# Reshaping a nanobody against the toxin RelE

A leucine on a helix sits at the heart of this site, with acidic side chains to one side and a hydrophobic strand nearby. It belongs to our target, the addiction module toxin RelE from the Patescibacteria group.

Target sequence: MKKVVILDPQADKEFCKLEDDVQDEFLSLIKMLTENGKLEYPDGKKIDKQLFEARVKIKNIYRGFYAYIRNNQIVILHLFQKKTQKTPLRNLKLAHKRLKIYE

Starting nanobody: EVQLVESGGRLVRTGGSLRLSCAASGFINSYFFLGWFRQAPGKEREVVAAIRRSTDKAWHADSVKGRFTISRDNAKNTVYLQMNSLKPEDTAVYYCAAIGFFTSSDSYVLYWGQGTQVTVSS

In silico complex, binder last:
Amino acid sequence: MKKVVILDPQADKEFCKLEDDVQDEFLSLIKMLTENGKLEYPDGKKIDKQLFEARVKIKNIYRGFYAYIRNNQIVILHLFQKKTQKTPLRNLKLAHKRLKIYE
Amino acid sequence: EVQLVESGGRLVRTGGSLRLSCAASGFINSYFFLGWFRQAPGKEREVVAAIRRSTDKAWHADSVKGRFTISRDNAKNTVYLQMNSLKPEDTAVYYCAAIGFFTSSDSYVLYWGQGTQVTVSS
Repeated sequence: MKKVVILDPQADKEFCKLEDDVQDEFLSLIKMLTENGKLEYPDGKKIDKQLFEARVKIKNIYRGFYAYIRNNQIVILHLFQKKTQKTPLRNLKLAHKRLKIYE
Repeated sequence: EVQLVESGGRLVRTGGSLRLSCAASGFINSYFFLGWFRQAPGKEREVVAAIRRSTDKAWHADSVKGRFTISRDNAKNTVYLQMNSLKPEDTAVYYCAAIGFFTSSDSYVLYWGQGTQVTVSS
């Protein structure tokens, strides 16, 4: 059964600021989430009990935090460019803050 | 939930022009593309054009390239199909669609409009 992938309104703003080729890569992952209900490593990674990470590398490294929510939906919560080897804690906290709207 | 309302379909002569519009309302963050499909009598519904919701990046079917142009307004909730050099074979019901993913060979339509009839006379 196909999932419905939605963007949190703030994540939508982040998505719209990405360059076209980065958007294309994320849309390819969104297709996989829709059809398969999940992303396999290395395209995706479980971060904690609730959050998962979509992984894009084209010129630079980009990440998208997403979660499974009610009504067979997946919500993309936060999209950002990873500028260091470790993801700053603020990105994780932001995704969890946004996720609370859907709980 | 997304609602799509098409308008602009009518009778026109061969060689004429027509502009279709589609207003999308509801939870617009649930789709990534808007598009136009058409279904002629006795034929399967086929994609005509699609445009990304976030940019003006557009795709057109080979059968309409150079004649039809999909576009969107600055509000990103309305999509248009400018149809020029119309031919009798363009006669069909035209449907607006909110699309979850789109490639040149595959699409996943989440919501359909009710359709608008375009008739091209000789």

Every structure and outcome here is a model's prediction, untested by experiment. Numbering runs sequentially along each chain, without an antibody scheme.

At the start, the binder's CDR1 loop lies along the target's V5–L7 strand and reaches that central leucine, L27. CDR2 faces the target's D12, Q23 and D24, while CDR3 covers its K2, K31, T34 and E35. Each round makes replacements in the parent sequence, meaning the best binder so far, and is judged against it.

## Round 1

Change: N29S with F32S. Predicted effect on the binder's hold on the target: looser.

Binder N29 hydrogen-bonds to the backbone of target L7, and binder F32 rests against the target's V5, L7, L27 and I30. Afterward, S29 has no stable partner, S32 hydrogen-bonds to target D12, and the binder sits differently. Either loss could matter, and neither replacement is kept.

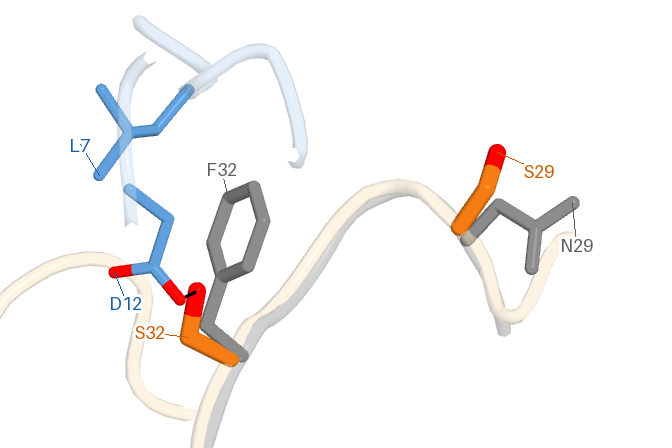
N29S and F32S near target L7 and D12, with the old binder overlaid on the new pose, old side chains gray, new ones orange and target residues blue. The close-ups each come from a single predicted structure, whose polar contacts are dashed; the text counts only contacts that most of the models share.

## Round 2

Here's my read on T103Y: probably a large loss in predicted affinity.

Binder T103, in CDR3, has no persistent target contact, yet with tyrosine there the binder cannot be placed reliably. The contacts don't explain this. Threonine stays.

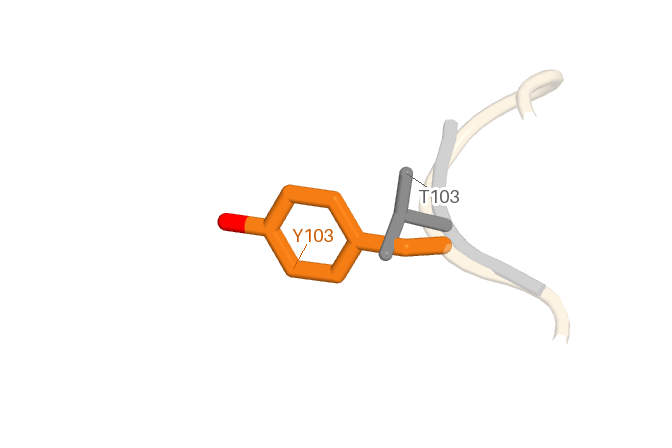
T103Y, with no target residue near enough to draw.

## Round 3

S30T with F102G — predicted call: far worse.

Binder S30 only grazes target V5 and I6, and binder F102 makes no lasting contact, but the variant has no dependable binding position. Glycine may make CDR3 too flexible, though its effect cannot be separated from the threonine's. Both are dropped.

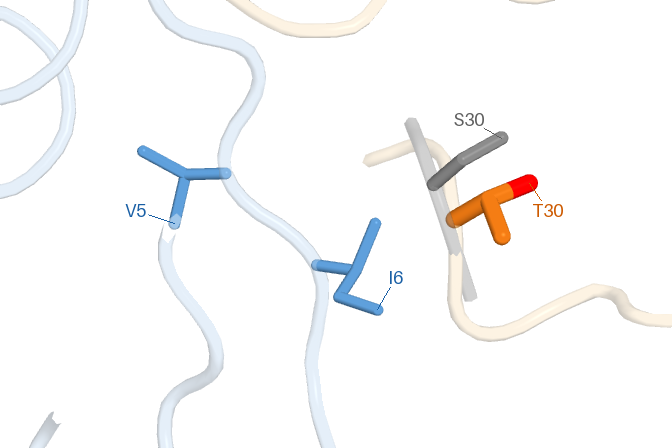
S30T beside target V5 and I6.

## Round 4

Change: K57S with F101Y. Expected effect on the hold: looser.

Serine gives up binder K57's salt bridge to target D24. The ring at 101 moves from the target's K31, T34 and E35 to its L27, S28 and K31, while binder R52 and S54 lose their packing on target L27 and F15. With both loops disturbed, neither replacement can take the blame alone. The parent sequence stands.

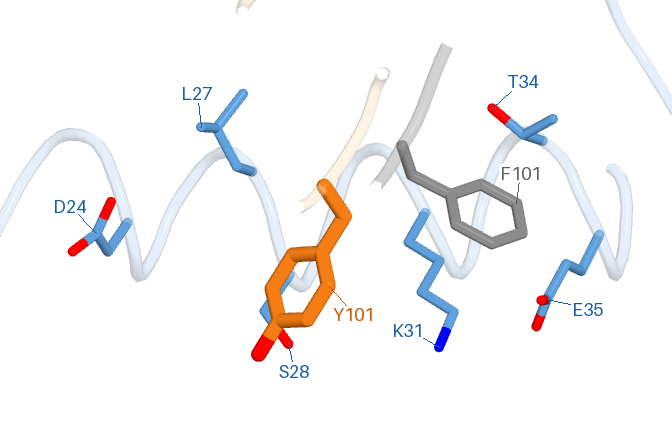
F101Y among target D24, L27, S28, K31, T34 and E35.

## Round 5

My read on F32L with T55D: probably a steep fall in modelled affinity.

No convincing complex emerges. Leucine is hydrophobic but may fill F32's place poorly. Binder T55 brushes target D20 and Q23, so an aspartate there could also meet charge repulsion. Neither carries forward.

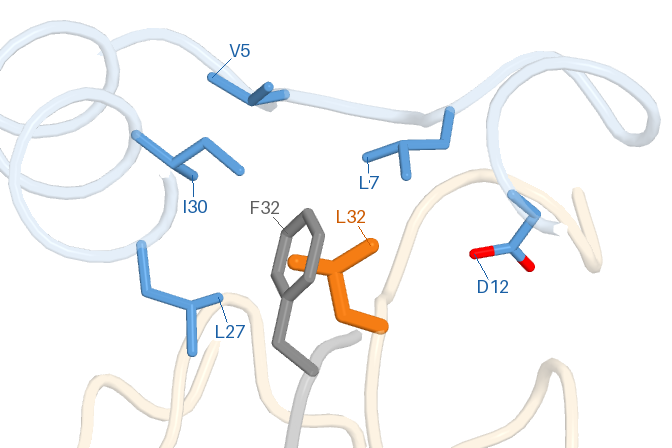
F32L with target V5, L7, D12, L27 and I30.

## Round 6

F32Y with Y108H — computed call: far worse.

The binder's placement becomes uncertain, so we can reason only from the old contacts. Tyrosine adds a hydroxyl to a ring in hydrophobic surroundings, while histidine shrinks the CDR3 side chain lying against target K2 and T34. Either could hurt, and both are discarded.

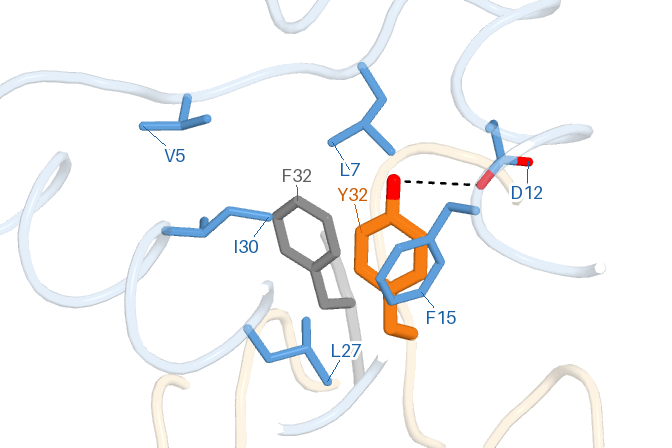
F32Y with target V5, L7, D12, F15, L27 and I30.

## Round 7

Change: R53G with D106L. Predicted hold: much looser.

Leucine removes a negative charge near target E35, but glycine deletes binder R53's salt bridge to target D12. Whatever relief the leucine might bring, the pair yields no trustworthy arrangement and is set aside.

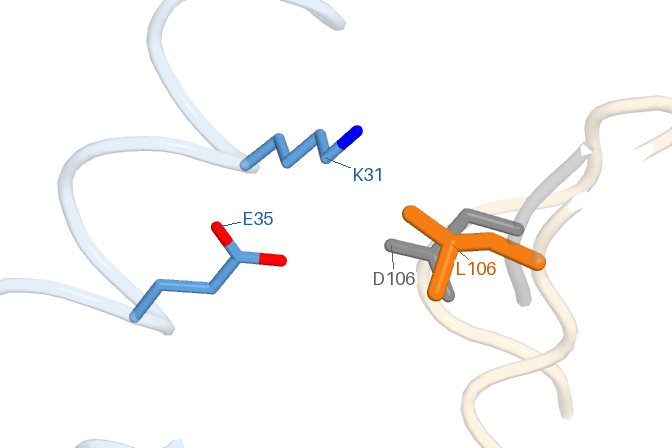
D106L near target K31 and E35.

## Round 8

Here's my read on N29H: probably a gain in predicted affinity.

Histidine preserves the backbone-to-backbone hydrogen bond with target L7. It gives up asparagine's other bond to that backbone, but lies against the target's L7, P9 and D12 and hydrogen-bonds to D12. A flat, polar ring plausibly suits this boundary between hydrophobic and acidic surface. H29 joins the parent sequence.

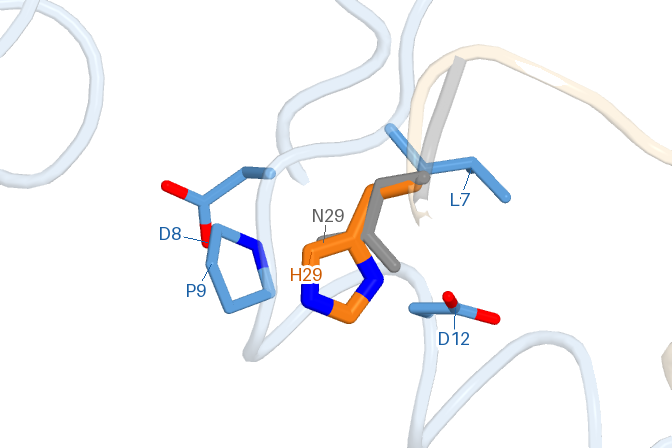
N29H beside target L7, D8, P9 and D12.

## Round 9

H29N with S30I — predicted call: far worse.

Isoleucine reaches target V4 and I6, making fuller contact with the strand than serine does. Asparagine still holds target L7 but lacks histidine's contacts with P9 and D12. Undoing round 8 probably explains some of the loss, leaving isoleucine's share unclear. H29 and S30 stay.

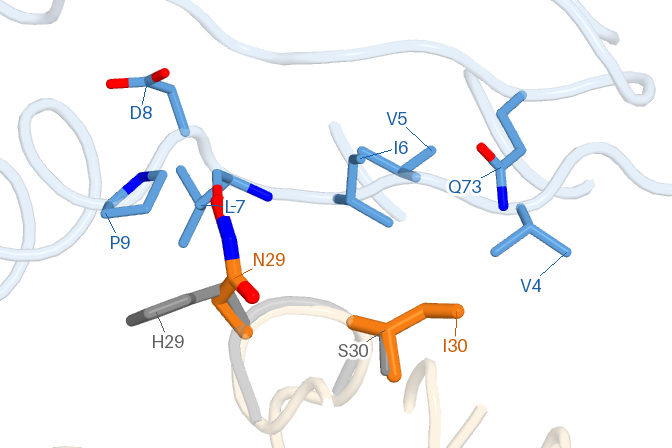
H29N and S30I along target V4 through P9, with Q73 also shown.

## Round 10

Change: T103V. Modelled hold: much looser.

In the current parent sequence, T103 leans on target K31. Valine has nearly the same shape, with a methyl in place of the hydroxyl, yet no reliable complex results. Together with round 2, this suggests the position needs something both small and polar. Threonine remains.

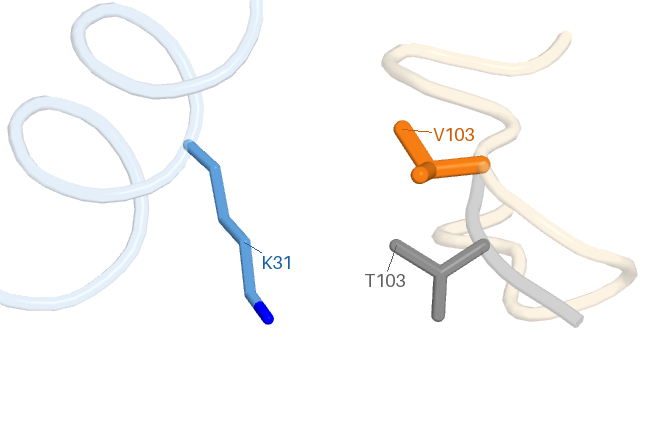
T103V next to target K31.

## Round 11

My read on G100Q: probably a large loss in computed affinity.

Binder G100 scarcely reaches target I30, whereas glutamine hydrogen-bonds to the backbone of target V5. Elsewhere, binder F101 loses target E35, and target F15 trades binder S54 for F32. The new bond may come at the price of a poorer overall fit. The parent sequence is unchanged.

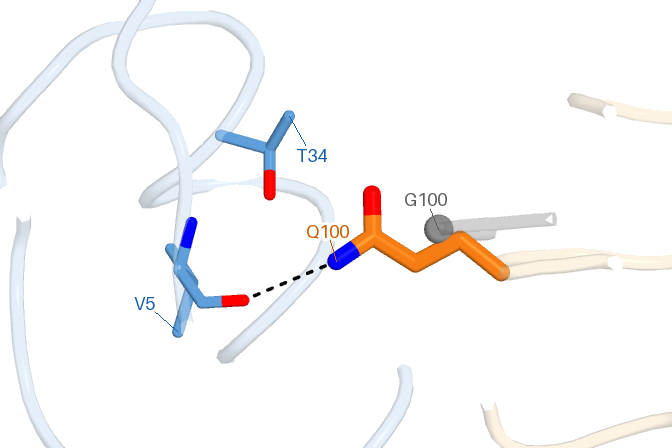
G100Q with target V5 and T34.

## Round 12

K57S — predicted call: far worse.

Serine cannot reproduce lysine's salt bridge to target D24 and only skims D20. Binder R52 picks up target D20 but leaves L27, and binder F101 loses target T34. This single replacement suggests that the long, positive side chain helps seat CDR2 on the acidic helix. Lysine stays.

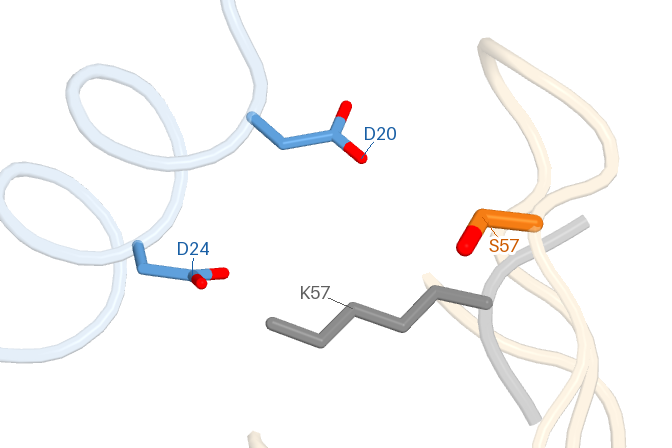
K57S opposite target D20 and D24.

## Round 13

Change: F32E. Expected hold: much looser.

The binder has no well-defined placement. Glutamate removes the ring from among target V5, L7, L27 and I30 and offers a charge instead. Burying an unpaired charge is costly, which likely compounds the lost packing. F32 is retained.

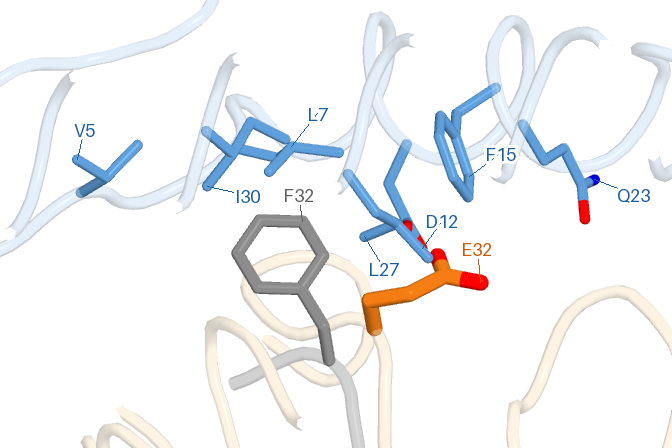
F32E amid target residues including V5, L7, L27 and I30.

## Round 14

Here's my read on S30V with K57S: probably a loss in predicted affinity.

Valine settles against target I6 and the new serine hydrogen-bonds to target D20, but lysine's bridge to D24 is gone again. The loss is milder than with K57S alone, so valine may compensate in part. Neither is adopted.

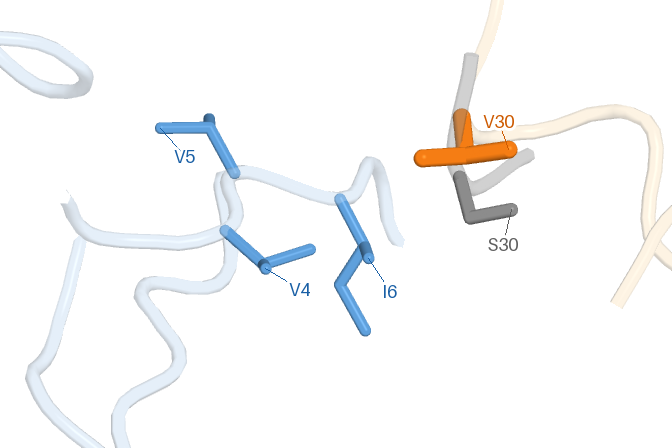
S30V beside target V4, V5 and I6.

## Round 15

G100Q with F101Y — computed call: better.

Glutamine again bonds to the backbone of target V5, now also packing against V5 and T34. Tyrosine keeps phenylalanine's contacts with target K31, T34 and E35 and adds hydrogen bonds to K2 and E35. Binder D106 gains a salt bridge to target K31.

Only the tyrosine hydroxyl distinguishes this design from round 11. It may anchor CDR3 in a position where glutamine fits. Both replacements enter the parent sequence.

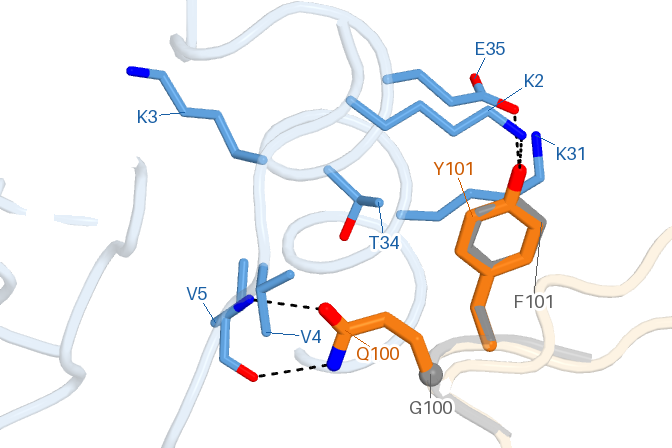
G100Q and F101Y with target K2 through V5, K31, T34 and E35.

## Round 16

Change: T55S with S105G. Predicted hold: tighter.

Binder S55 merely brushes target D20, and position 105 has no stable contact before or after. The visible gain is at binder R52, which adds a salt bridge to target D20, a hydrogen bond to its backbone, and packing against Q23. Smaller residues may let the loops settle, but we cannot tell which replacement matters. Both carry forward.

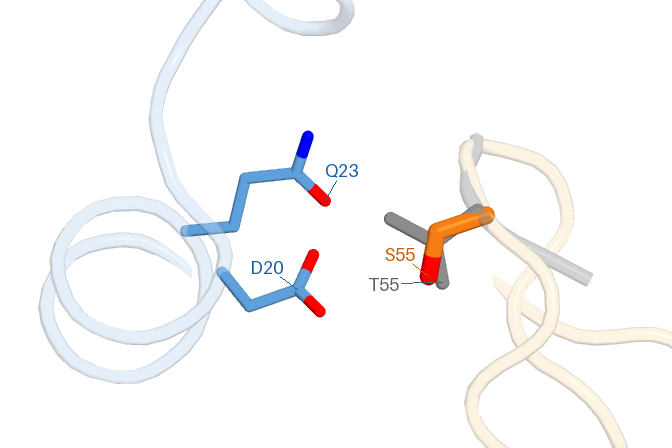
T55S near target D20 and Q23.

## Round 17

My read on K57N: probably a large loss in modelled affinity.

Asparagine forfeits the bridge to target D24 and finds no lasting substitute. Binder R52 loses its bond to target D20's backbone and its packing on Q23, and binder F32 leaves target V5. As with serine, polarity seems unable to stand in for charge and reach. K57 stays.

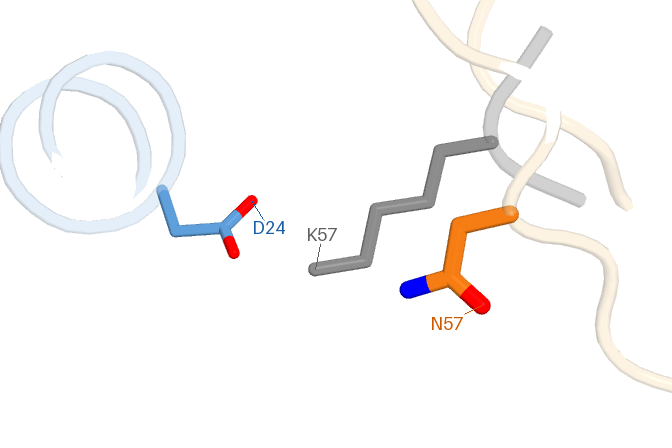
K57N opposite target D24.

## Round 18

S30G with F32H — predicted call: far worse.

Histidine touches target F15 and L27, abandoning V5, L7 and I30, while glycine only grazes L7 and D12. CDR1 appears to peel off the strand: binder F27 loses target I6, and binder H29 loses its backbone bond and packing with L7. The pair is dropped.

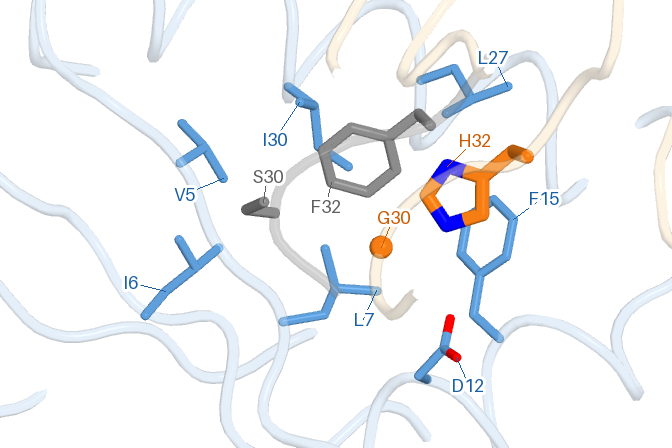
S30G and F32H with target V5, I6, L7, D12, F15, L27 and I30.

## Round 19

Change: S30G. Expected hold: looser.

Glycine's backbone hydrogen-bonds to target D12, but binder F27 and H29 lose the same strand contacts as in round 18. Serine, despite its light contact, may therefore help shape CDR1. The milder loss here suggests that F32H carries its own cost. S30 stays.

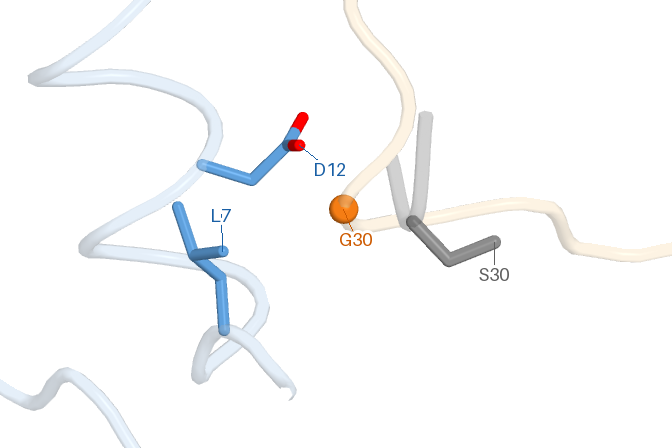
S30G near target L7 and D12, with the old binder overlaid on the new pose.

## What this target wants

The best design comes from round 16. It carries N29H, T55S, G100Q, F101Y and S105G, and is predicted to be far better than the start, with a confidently modelled interface.

Final sequence: EVQLVESGGRLVRTGGSLRLSCAASGFIHSYFFLGWFRQAPGKEREVVAAIRRSSDKAWHADSVKGRFTISRDNAKNTVYLQMNSLKPEDTAVYYCAAIQYFTSGDSYVLYWGQGTQVTVSS

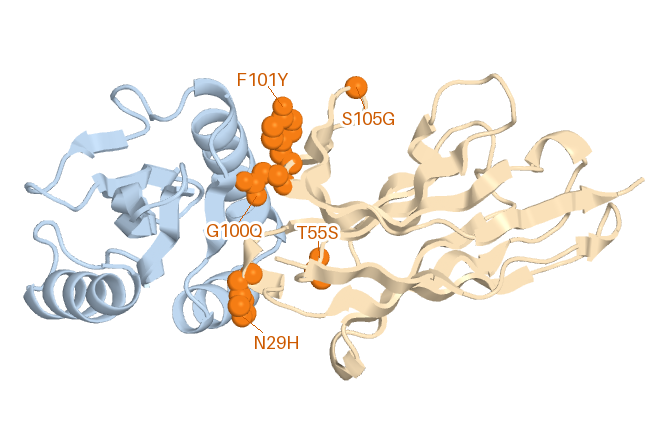
The final complex, with the target pale blue, the binder pale orange and side chains that differ from the start as orange spheres.

In CDR1, the predictions favor phenylalanine at 32 against the target's V5, L7, L27 and I30, supported by binder F27 and F33. They prefer histidine to asparagine at 29, where it pairs with target L7's backbone and reaches D12.

In CDR2, they favor long, positive side chains facing the target's acids: R52 toward D20 and D24, R53 toward D12, and K57 toward D24. Of these, only K57 is tested in isolation.

In CDR3, they favor Q100 and Y101 together, linking the target's strand and helix through packing and hydrogen bonds, with threonine kept at 103. The small residues at binder positions 55 and 105 are favored as a pair, probably acting indirectly.

The predictions argue against charge or polarity at 32, short neutral residues at 57, glycine at 30, valine or tyrosine at 103, and Q100 without Y101. Several weaker-ranked designs gain a hydrogen bond, so weigh each new contact against what the rest of the interface gives up.